Designing a minibinder against an SCP domain-containing protein

The target is an SCP domain-containing protein from Pteromalinae.

Target sequence: MKSFKVLTFTFLAFSNFLVVFSNDYDAHAADYCNLNCTSGFDDGVVEPHVLCTFRNPSPAKACTDIQKVGLTEEEKQKVLDVHNKLRQFVASGLETRGSPGPQPLAKDMPILEWDEELAFLAQRAAIQCSIEHYCSDVERFPVGQNIAYTGIPSKKYDLEDMVKSWYDEVQYFNAGEVPSFVPRESDSGLPDIEHYTQLVWAQTTKIGCGLIVWRENKLYKTNLYCNYGESGNYESDPVYKTA

Starting binder sequence: MLKGFEEVSFYDDSKTFESKKGIRLTLIKSKSNPKYYQLRKKKPNGSYLTASILVLSEESLKEVLKKFI

Here is the predicted structure of the unmutated complex.
């Protein structure tokens, strides 16, 4: 007889703490201070960890007139589905763009799975209401991070368009670098491509995202943070193995 | 967007602007939204960091930039 494990959202387990979500991550925040956190973007820089820096689970003061905190379950599935659709699109050899393109077929492209630790850290980053990378490495692996930010006069936001803004960097990506990634020089003046290569990085198998919507100066502002584990964009590693 | 930024474009189909404070903006051509900007900030170690900004009008861009310059 197979036992069913019901995935249960833990109700408030600790009434003495101002934690909206009962989980182990805030209870162990000090452990994150001990990580050599690099985000995978610059091996020469160790940065403070997001959970070490921002212990308060409440949105930062910069988050004026908060409209929404967090992704709904439907929105988590939407972000995940758009990522996996784009990963399969490029893996199937259908992406003709690049500098040069087309992008090669992938031998294997894993389906990304949602990761609650990555999502928790992404949500902590999002509620700062800033456009800053916040190092979010976990003990299991280094973590890559993509950020999308919007400010529009209406309350609407479009998660698919935000994820596609990362993906559309493929138009600037040299398809010849798929087998052996070449980081783009930070002071080159060239368009960034590392949001794209992280999105389609085959060795990345986990994703977790966070979101906040707030209002300031007649604009509805949206931060979307997505954390990727293991981080992609390692120099000389394949973006994905070609077929 | 022009105030405090100089154009340093290196591509015919994209434009990059840079401020004296180490902020770079690159206009991204996209079918979904042709007014995407990549925002980059210089870290203390001198490298750059990229975050995508989806901005639908010049006025929206001006308001966003006031917070990050």
């Amino acid at each position: 007889m197979k036992s069913f494990k019901v995935l249960t959202f833990t109700f408030l387990a600790f009434s003495n703490f101002l934690v909206v979500f009962s989980n182990d991550y805030d209870a162990h925040a000090a452990d994150y201070c001990n990580l050599n956190c690099t985000s995978g973007f610059d091996d020469g820089v160790v940065e403070p960890h997001v959970l070490c820096t921002f212990r308060n689970p409440s949105p930062a003061k910069a988050c004026t007139d908060i409209q929404k905190v967090g992704l709904t379950e439907e929105e988590k599935q939407k972000v995940l589905d758009v990522h996996n659709k784009l990963r399969q699109f490029v893996a199937s050899g259908l992406e003709t763009r690049g500098s040069p393109g087309p992008q090669p077929l992938a031998k294997d492209m894993p389906i990304l799975e949602w990761d609650e630790e990555l999502a928790f850290l992404a949500q902590r980053a999002a509620i700062q209401c800033s456009i800053e990378h916040y190092c979010s490495d976990v003990e299991r692996f280094p973590v890559g991070q993509n950020i999308a930010y919007t400010g529009i006069p209406s309350k609407k936001y479009d998660l698919e368009d935000m994820v596609k803004s990362w993906y559309d960097e493929v138009q600037y990506f040299n398809a010849g670098e798929v087998p052996s990634f070449v980081p783009r020089e930070s002071d080159s003046g060239l368009p960034d491509i590392e949001h794209y290569t992280q999105l389609v990085w085959a060795q990345t198998t986990k994703i977790g995202c966070g979101l906040i919507v707030w209002r300031e100066n007649k604009l509805y502002k949206t931060n979307l943070y997505c954390n990727y584990g293991e981080s992609g964009n390692y120099e000389s590693d394949p973006v994905y193995k070609t077929a | 967007m022009l105030k405090g930024f100089e154009e340093v474009s290196f591509y015919d189909d994209s434009k990059t602007f840079e401020s004296k404070k180490g902020i770079r903006l690159t206009l991204i051509k996209s079918k979904s939204n042709p007014k995407y900007y990549q925002l980059r900030k210089k870290k203390p170690n001198g490298s750059y960091l990229t975050a995508s900004i989806l901005v639908l009008s010049e006025e929206s861009l001006k308001e966003v930039l006031k917070k990050f310059i």

All structures and changes in binding described here are computed predictions, and none has been confirmed by measurement.

Step 1 makes the binder mutations F10E+Q38L. Phe10 has no steady target contact, while Gln38 hydrogen-bonds to target Glu169 and the backbone of target Asp192. Modelled in complex with the target, the variant is seemingly a far weaker binder, so the start remains the running best. No reliable pose emerges. Leucine cannot make glutamine's side-chain hydrogen bonds, a plausible cause, though F10E may contribute.

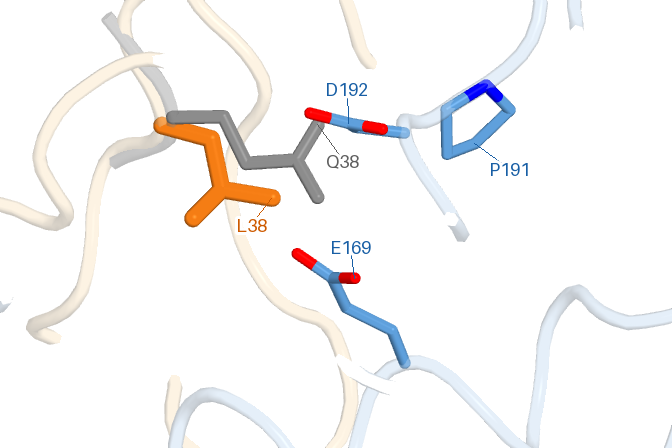
Q38L near target Glu169, Pro191 and Asp192, with the old side chain gray, the new one orange and target residues blue. Only one of the repeated predictions is pictured each time, with dashes for its possible hydrogen bonds; the text goes by what most predictions agree on, which may be fewer bonds.

Step 2 is E18R+Y36F+S60F. Glu18 has no steady contact, Tyr36 rests on target Ser165, and Ser60 grazes target Gly151 and Leu219. For this variant, the interface is predicted to bind far worse. The binder cannot be placed with confidence, so the lost hydroxyl at 36 and the added bulk at 60 are only suspects.

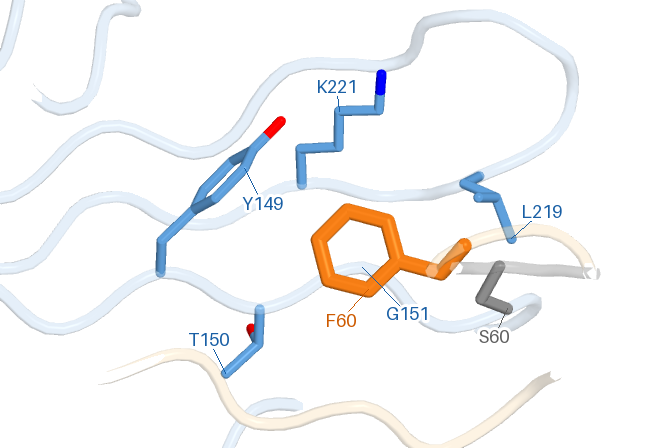
S60F near target Tyr149, Gly151, Leu219 and Lys221.

Step 3 is S14Y+K29F+L54H. Ser14 touches target Tyr172, the Lys29 backbone bonds to target Gln171, and Leu54 pairs backbones with target Tyr149 while touching target Thr150. Set against the running best, the variant's predicted binding is about the same, and it is not kept. His54 retains the pairing and bonds to target Ser165, and Tyr14 reaches target Pro191. However, Phe29 makes no steady contact, and binder Tyr11 leaves target Leu190 and Pro191. Gains and losses may cancel.

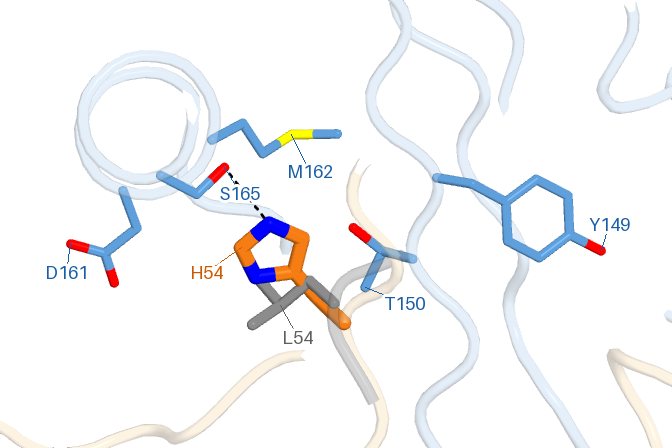
L54H near target Tyr149, Thr150, Met162 and Ser165.

Step 4 is S47K+S60D. Both serines make only glancing contact, Ser47 with target Ser186 and Ser60 with target Gly151 and Leu219. Predicted affinity increases, and the variant becomes the running best. Lys47 lies against target Phe41, Asp60 against target Leu219, and binder Leu56 gains target Pro153. Longer side chains may bridge gaps that serine leaves open, but neither mutation can be credited alone.

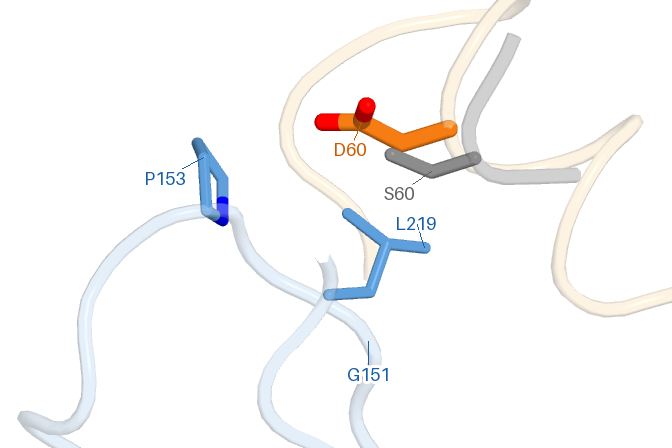
S60D near target Gly151, Pro153 and Leu219.

Step 5 is Y36F+Q38E. Tyr36 lies along target Lys164, Ser165 and Asp168, and Gln38 still bonds to target Glu169 and Asp192. The variant is predicted to be a far worse binder than the running best. It has no dependable pose. Glutamate would put a negative charge beside these acidic target residues, so repulsion is plausible, although Y36F again complicates the reading.

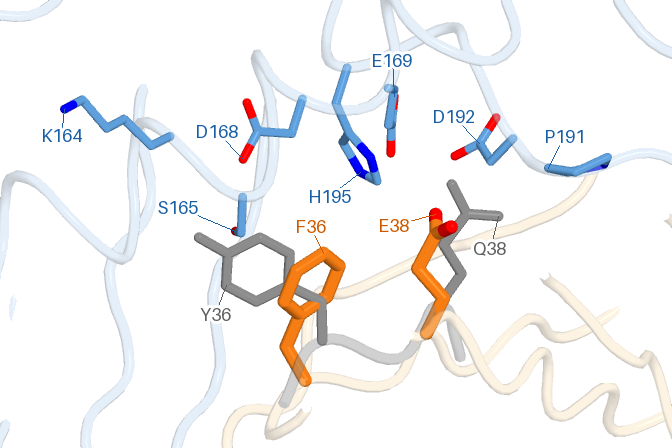
Y36F+Q38E near target Ser165, Asp168, Glu169 and Asp192.

Step 6 is V8I+Y48W+T50I. Val8 has no steady contact, Tyr48 touches target Ser186, and Thr50 sits against target Asp192 and His195, hydrogen-bonding to both. In summary, this is a predicted improvement, and all three mutations are carried forward. Trp48 extends to target Asp187. Ile50 gives up threonine's side-chain bond but keeps the packing, and its backbone bonds to target His133 as well as His195. Binder Thr16 and Arg24 gain bonds to the backbone of target Gly189 and Asp187, respectively, while Ile8 stays out of steady contact. A closer fit along this target loop may explain the gain.

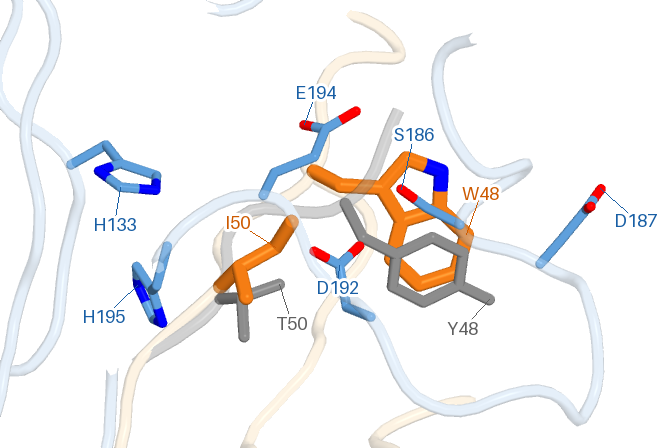
Y48W+T50I near target His133, Ser186, Asp187, Asp192 and His195.

Step 7 is K47R+A51Y+L54Q. In the running best, Lys47 forms salt bridges with target Asp43 and Glu47, Ala51 touches target Ile147, and Leu54 nestles among target Thr150, Asp161, Met162 and Ser165. Modelled in the complex, the variant seems a far weaker binder. Arg47 keeps the salt bridges, and Tyr51 and Gln54 add hydrogen bonds, but binder Leu39 and Leu49 lose target Ile131, which Tyr51 now touches. The large ring may displace useful nonpolar packing, and glutamine may suit its site less well than leucine.

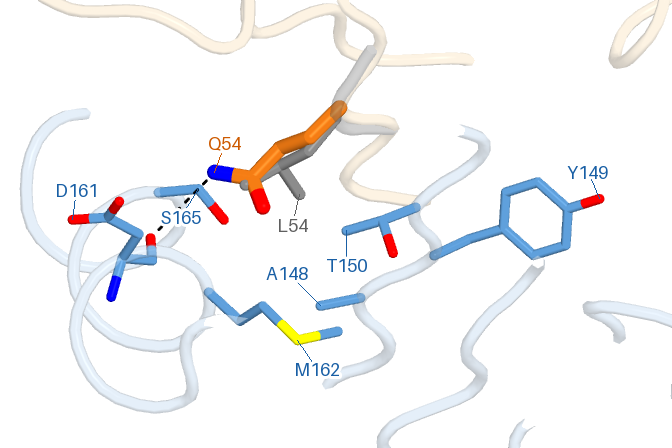
L54Q near target Thr150, Asp161, Met162 and Ser165.

Step 8 is N33R+I50K. Asn33 brushes target Asp161, and Ile50 holds target His133 and His195 through its backbone while leaning on target Asp192. The computed interface binds far worse. Arg33 gains a salt bridge to target Asp161, but the binder shifts, Lys50 keeps only faint contacts, and contacts with target Tyr172 are lost. A long, charged side chain probably fits position 50 poorly, even with acidic residues nearby.

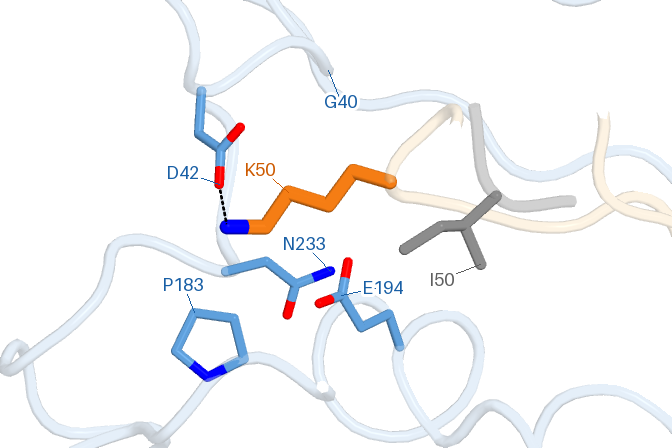
I50K near target Gly40, Asp42, Pro183 and Glu194, with the old binder laid onto the new pose.

Step 9 is W48F+L49P+L56I. Trp48 covers target Ser186 and Asp187, Leu49 spans target Ile131 to His133, and Leu56 meets target Ile152 and Pro153. Against the running best, predicted binding is far inferior. The pose moves: Phe48 retains only target Ser186, Pro49 meets target Phe41, and Ile56 slides to target Tyr149 and Thr150. Proline, with its constrained backbone and missing amide hydrogen, may distort the binder strand running from 47 to 54.

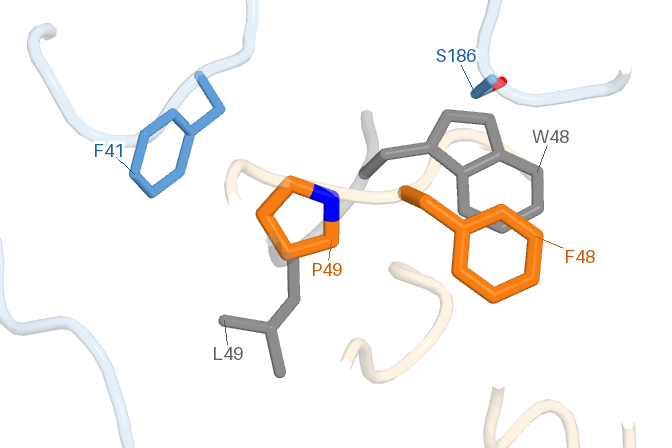
W48F+L49P near target Phe41 and Ser186, with the old binder laid onto the new pose.

Step 10, K47S+I50T, restores two starting residues. Lys47 engages the target loop bearing Asp43 and Glu47, and Ile50 sits on target Asp192 and His195. Relative to the running best, predicted affinity decreases. Ser47 has no steady contact, and Thr50 regains its bond to target Asp192 but loses the backbone bond to target His133. This suggests that Lys47, Ile50 or both contribute to the earlier gains.

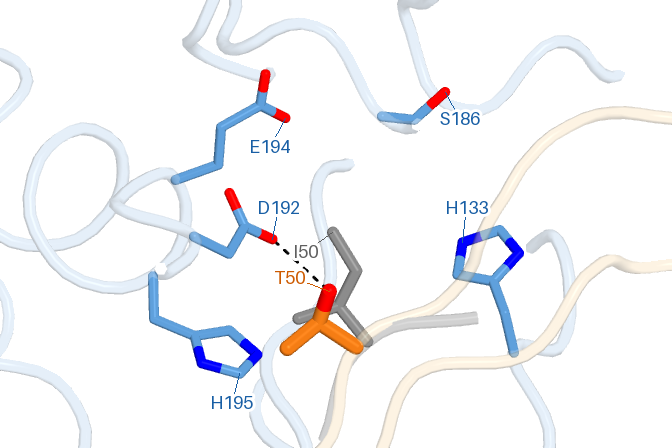
I50T near target His133, Asp192 and His195.

Step 11 is K29L+I53L+D60S. The Lys29 backbone bonds to target Gln171 and Tyr172, Ile53 touches target Tyr149, and Asp60 touches target Leu219. The variant is expected to be a far worse binder than the running best. Leu29 disengages, Ser60 trades target Leu219 for Gly151, and Leu53 adds target Ile131. Binder Ser14, Arg24 and Lys47 also lose hydrogen bonds, so the cost may be spread across the interface.

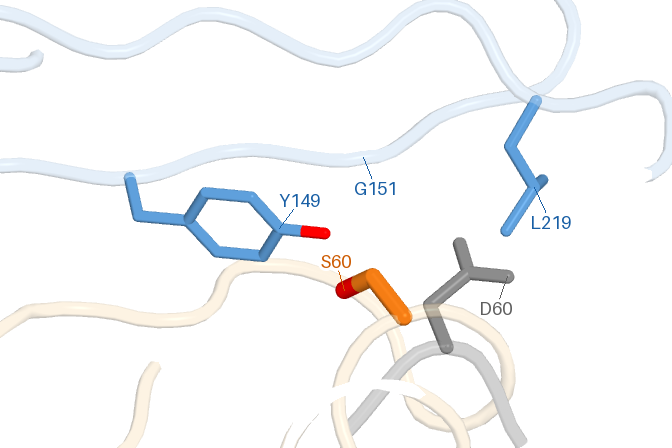
D60S near target Tyr149, Gly151 and Leu219, with the old binder laid onto the new pose.

Step 12 is L49I+E63D. Leu49 spans target Ile131 to His133, and Glu63 rests on target Asn217 and Leu219. The prediction amounts to a neutral change, and the running best stays. Both new residues preserve the packing, which may explain the tie. Asp63 adds a hydrogen bond to target Asn217 and a salt bridge to target Lys221, while binder Lys47 loses its bridge to target Glu47.

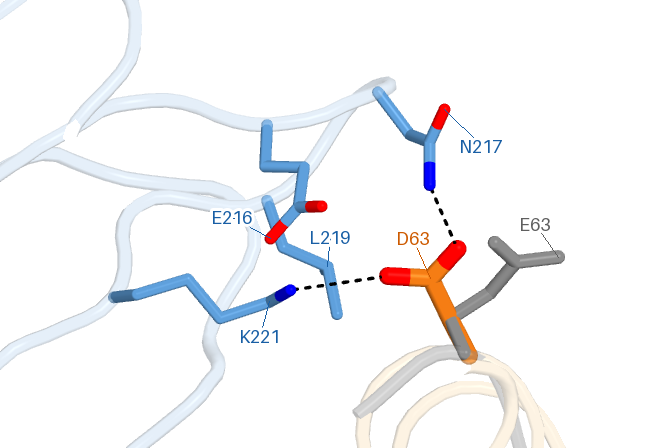
E63D near target Glu216, Asn217, Leu219 and Lys221.

Step 13 is R40W+A51G+S52R. Arg40 bonds to the backbone of target Leu190, and Ala51 touches target Ile147. Ser52 pairs backbones with target Ile147 and Tyr149 and hydrogen-bonds to target Ser165. In the modelled complex, the variant appears a far weaker binder. Trp40 rests on target Asp192 without arginine's bond, Gly51 hardly reaches target Ile147, and Arg52 forms a salt bridge with target Glu169. Crowding at 52, a looser strand at 51 or the lost bond at 40 could each outweigh that bridge.

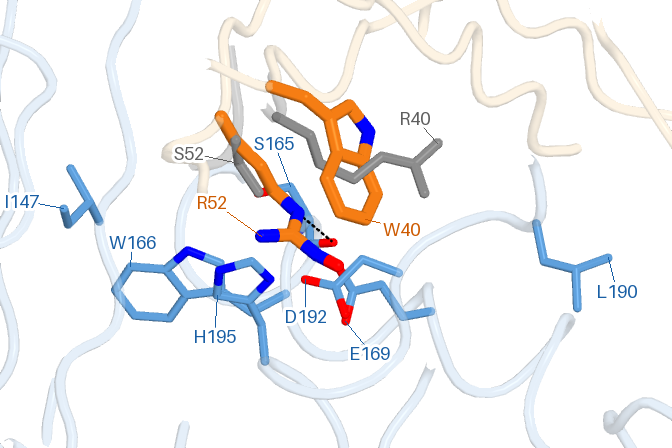
R40W+S52R near target Ser165, Glu169, Leu190 and Asp192.

Step 14 is K41Y+S52A. Lys41 has no steady contact in the running best, and Ser52, besides its backbone pairing, touches target Ala148 and bonds to target Ser165. For this variant, the interface is predicted to bind better, making it the running best. Tyr41 hydrogen-bonds to target Glu132 and the backbone of target Ile131. Ala52 keeps the pairing and packing, so the serine hydroxyl seems dispensable. Either mutation could supply the gain.

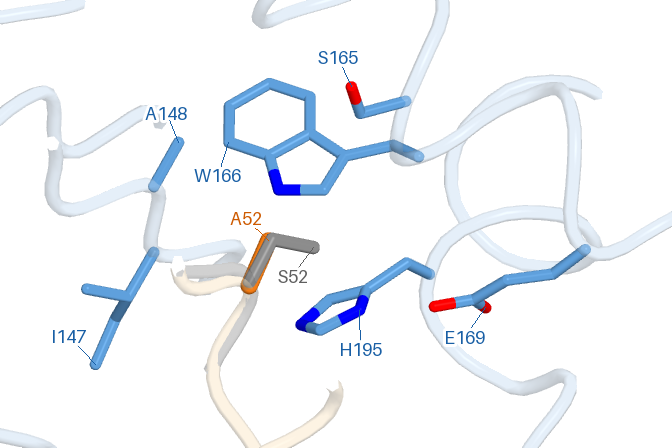
S52A near target Ile147, Ala148, Ser165 and Trp166.

Step 15 is Y36F+Q38D+A52Y. Tyr36 and Gln38 now both hydrogen-bond to target Glu169, and Ala52 sits against target Ala148. Compared with the running best, computed binding is far inferior. No trustworthy pose is found. Aspartate may be repelled by the nearby target acids, tyrosine may be too large at 52, and phenylalanine cannot make the bond from 36.

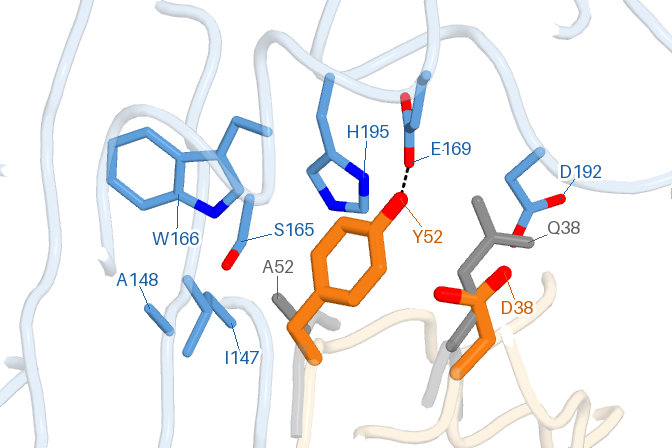
Q38D+A52Y near target Ala148, Ser165, Glu169 and Asp192.

Step 16 is S19N+E59D. Neither Ser19 nor Glu59 contacts the target steadily. Predicted affinity is roughly maintained, and the mutations are not kept. The new residues also lack steady contacts, consistent with mild changes outside the interface.

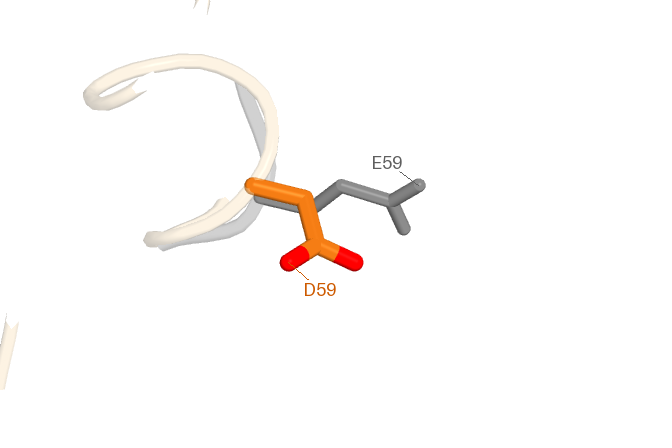
E59D, with no target residue close enough to be drawn.

Step 17 is D13T+L49I. Asp13 has no steady contact, and Leu49 again spans target Ile131 to His133. The variant is predicted to be a far worse binder than the running best. Thr13 makes no steady contact, Ile49 loses target Ile131, binder Ser9 leaves target Gly189, and binder Tyr11 leaves target Tyr172 and Pro191. Because L49I is tolerated in step 12, D13T may be disturbing its loop. The rest of the binder differs between those steps, however, and the contacts do not settle the cause.

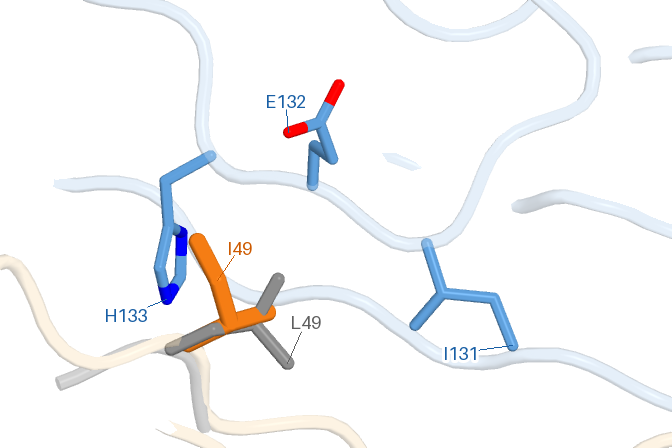
L49I near target Ile131, Glu132 and His133.

The best design overall comes from step 14 and carries V8I+K41Y+S47K+Y48W+T50I+S52A+S60D. It is predicted to bind far better than the start, with a confidently modelled interface.

Final binder sequence: MLKGFEEISFYDDSKTFESKKGIRLTLIKSKSNPKYYQLRYKKPNGKWLIAAILVLSEEDLKEVLKKFI

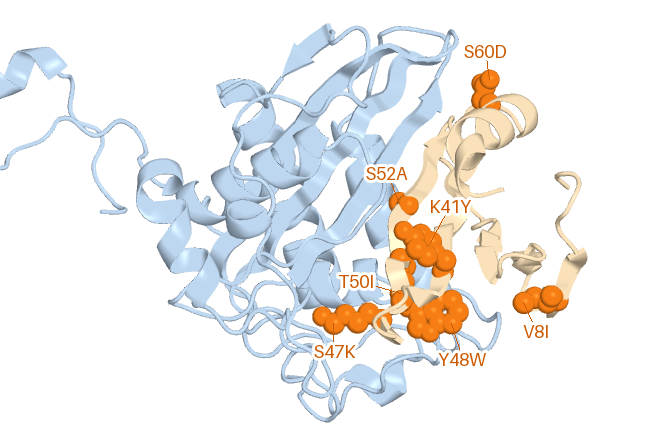
The final complex, with the target pale blue, the binder pale orange and side chains that differ from the start as orange spheres.

The predictions favor a binder strand that pairs, through the backbone at positions 52 and 54, with target Ile147, Tyr149 and Gly151. Along it, they favor alanine at 51 and 52, nonpolar side chains such as Leu49, Ile50 and Leu54, a large aromatic at 48 against target Ser186 and Asp187, and lysine at 47 toward the acidic loop around target Glu47. On the neighboring binder strand, they favor hydrogen-bond donors: Tyr36 and Gln38 for target Glu169, Arg40 for the backbone of target Leu190, and Tyr41 for target Glu132. Nonpolar cover of target Ile131, binder Tyr11 against target Tyr172, and binder Asp60 against target Leu219 complete the favored arrangement.

The predictions disfavor variants that replace Gln38 with leucine or an acid, remove the Tyr36 hydroxyl, place proline at 49 or lysine at 50, or add bulk at 51 or 52. Each of these comes alongside other mutations, so the individual warnings are inferences. A new salt bridge does not by itself signal better predicted binding, particularly when existing packing and hydrogen bonds are lost.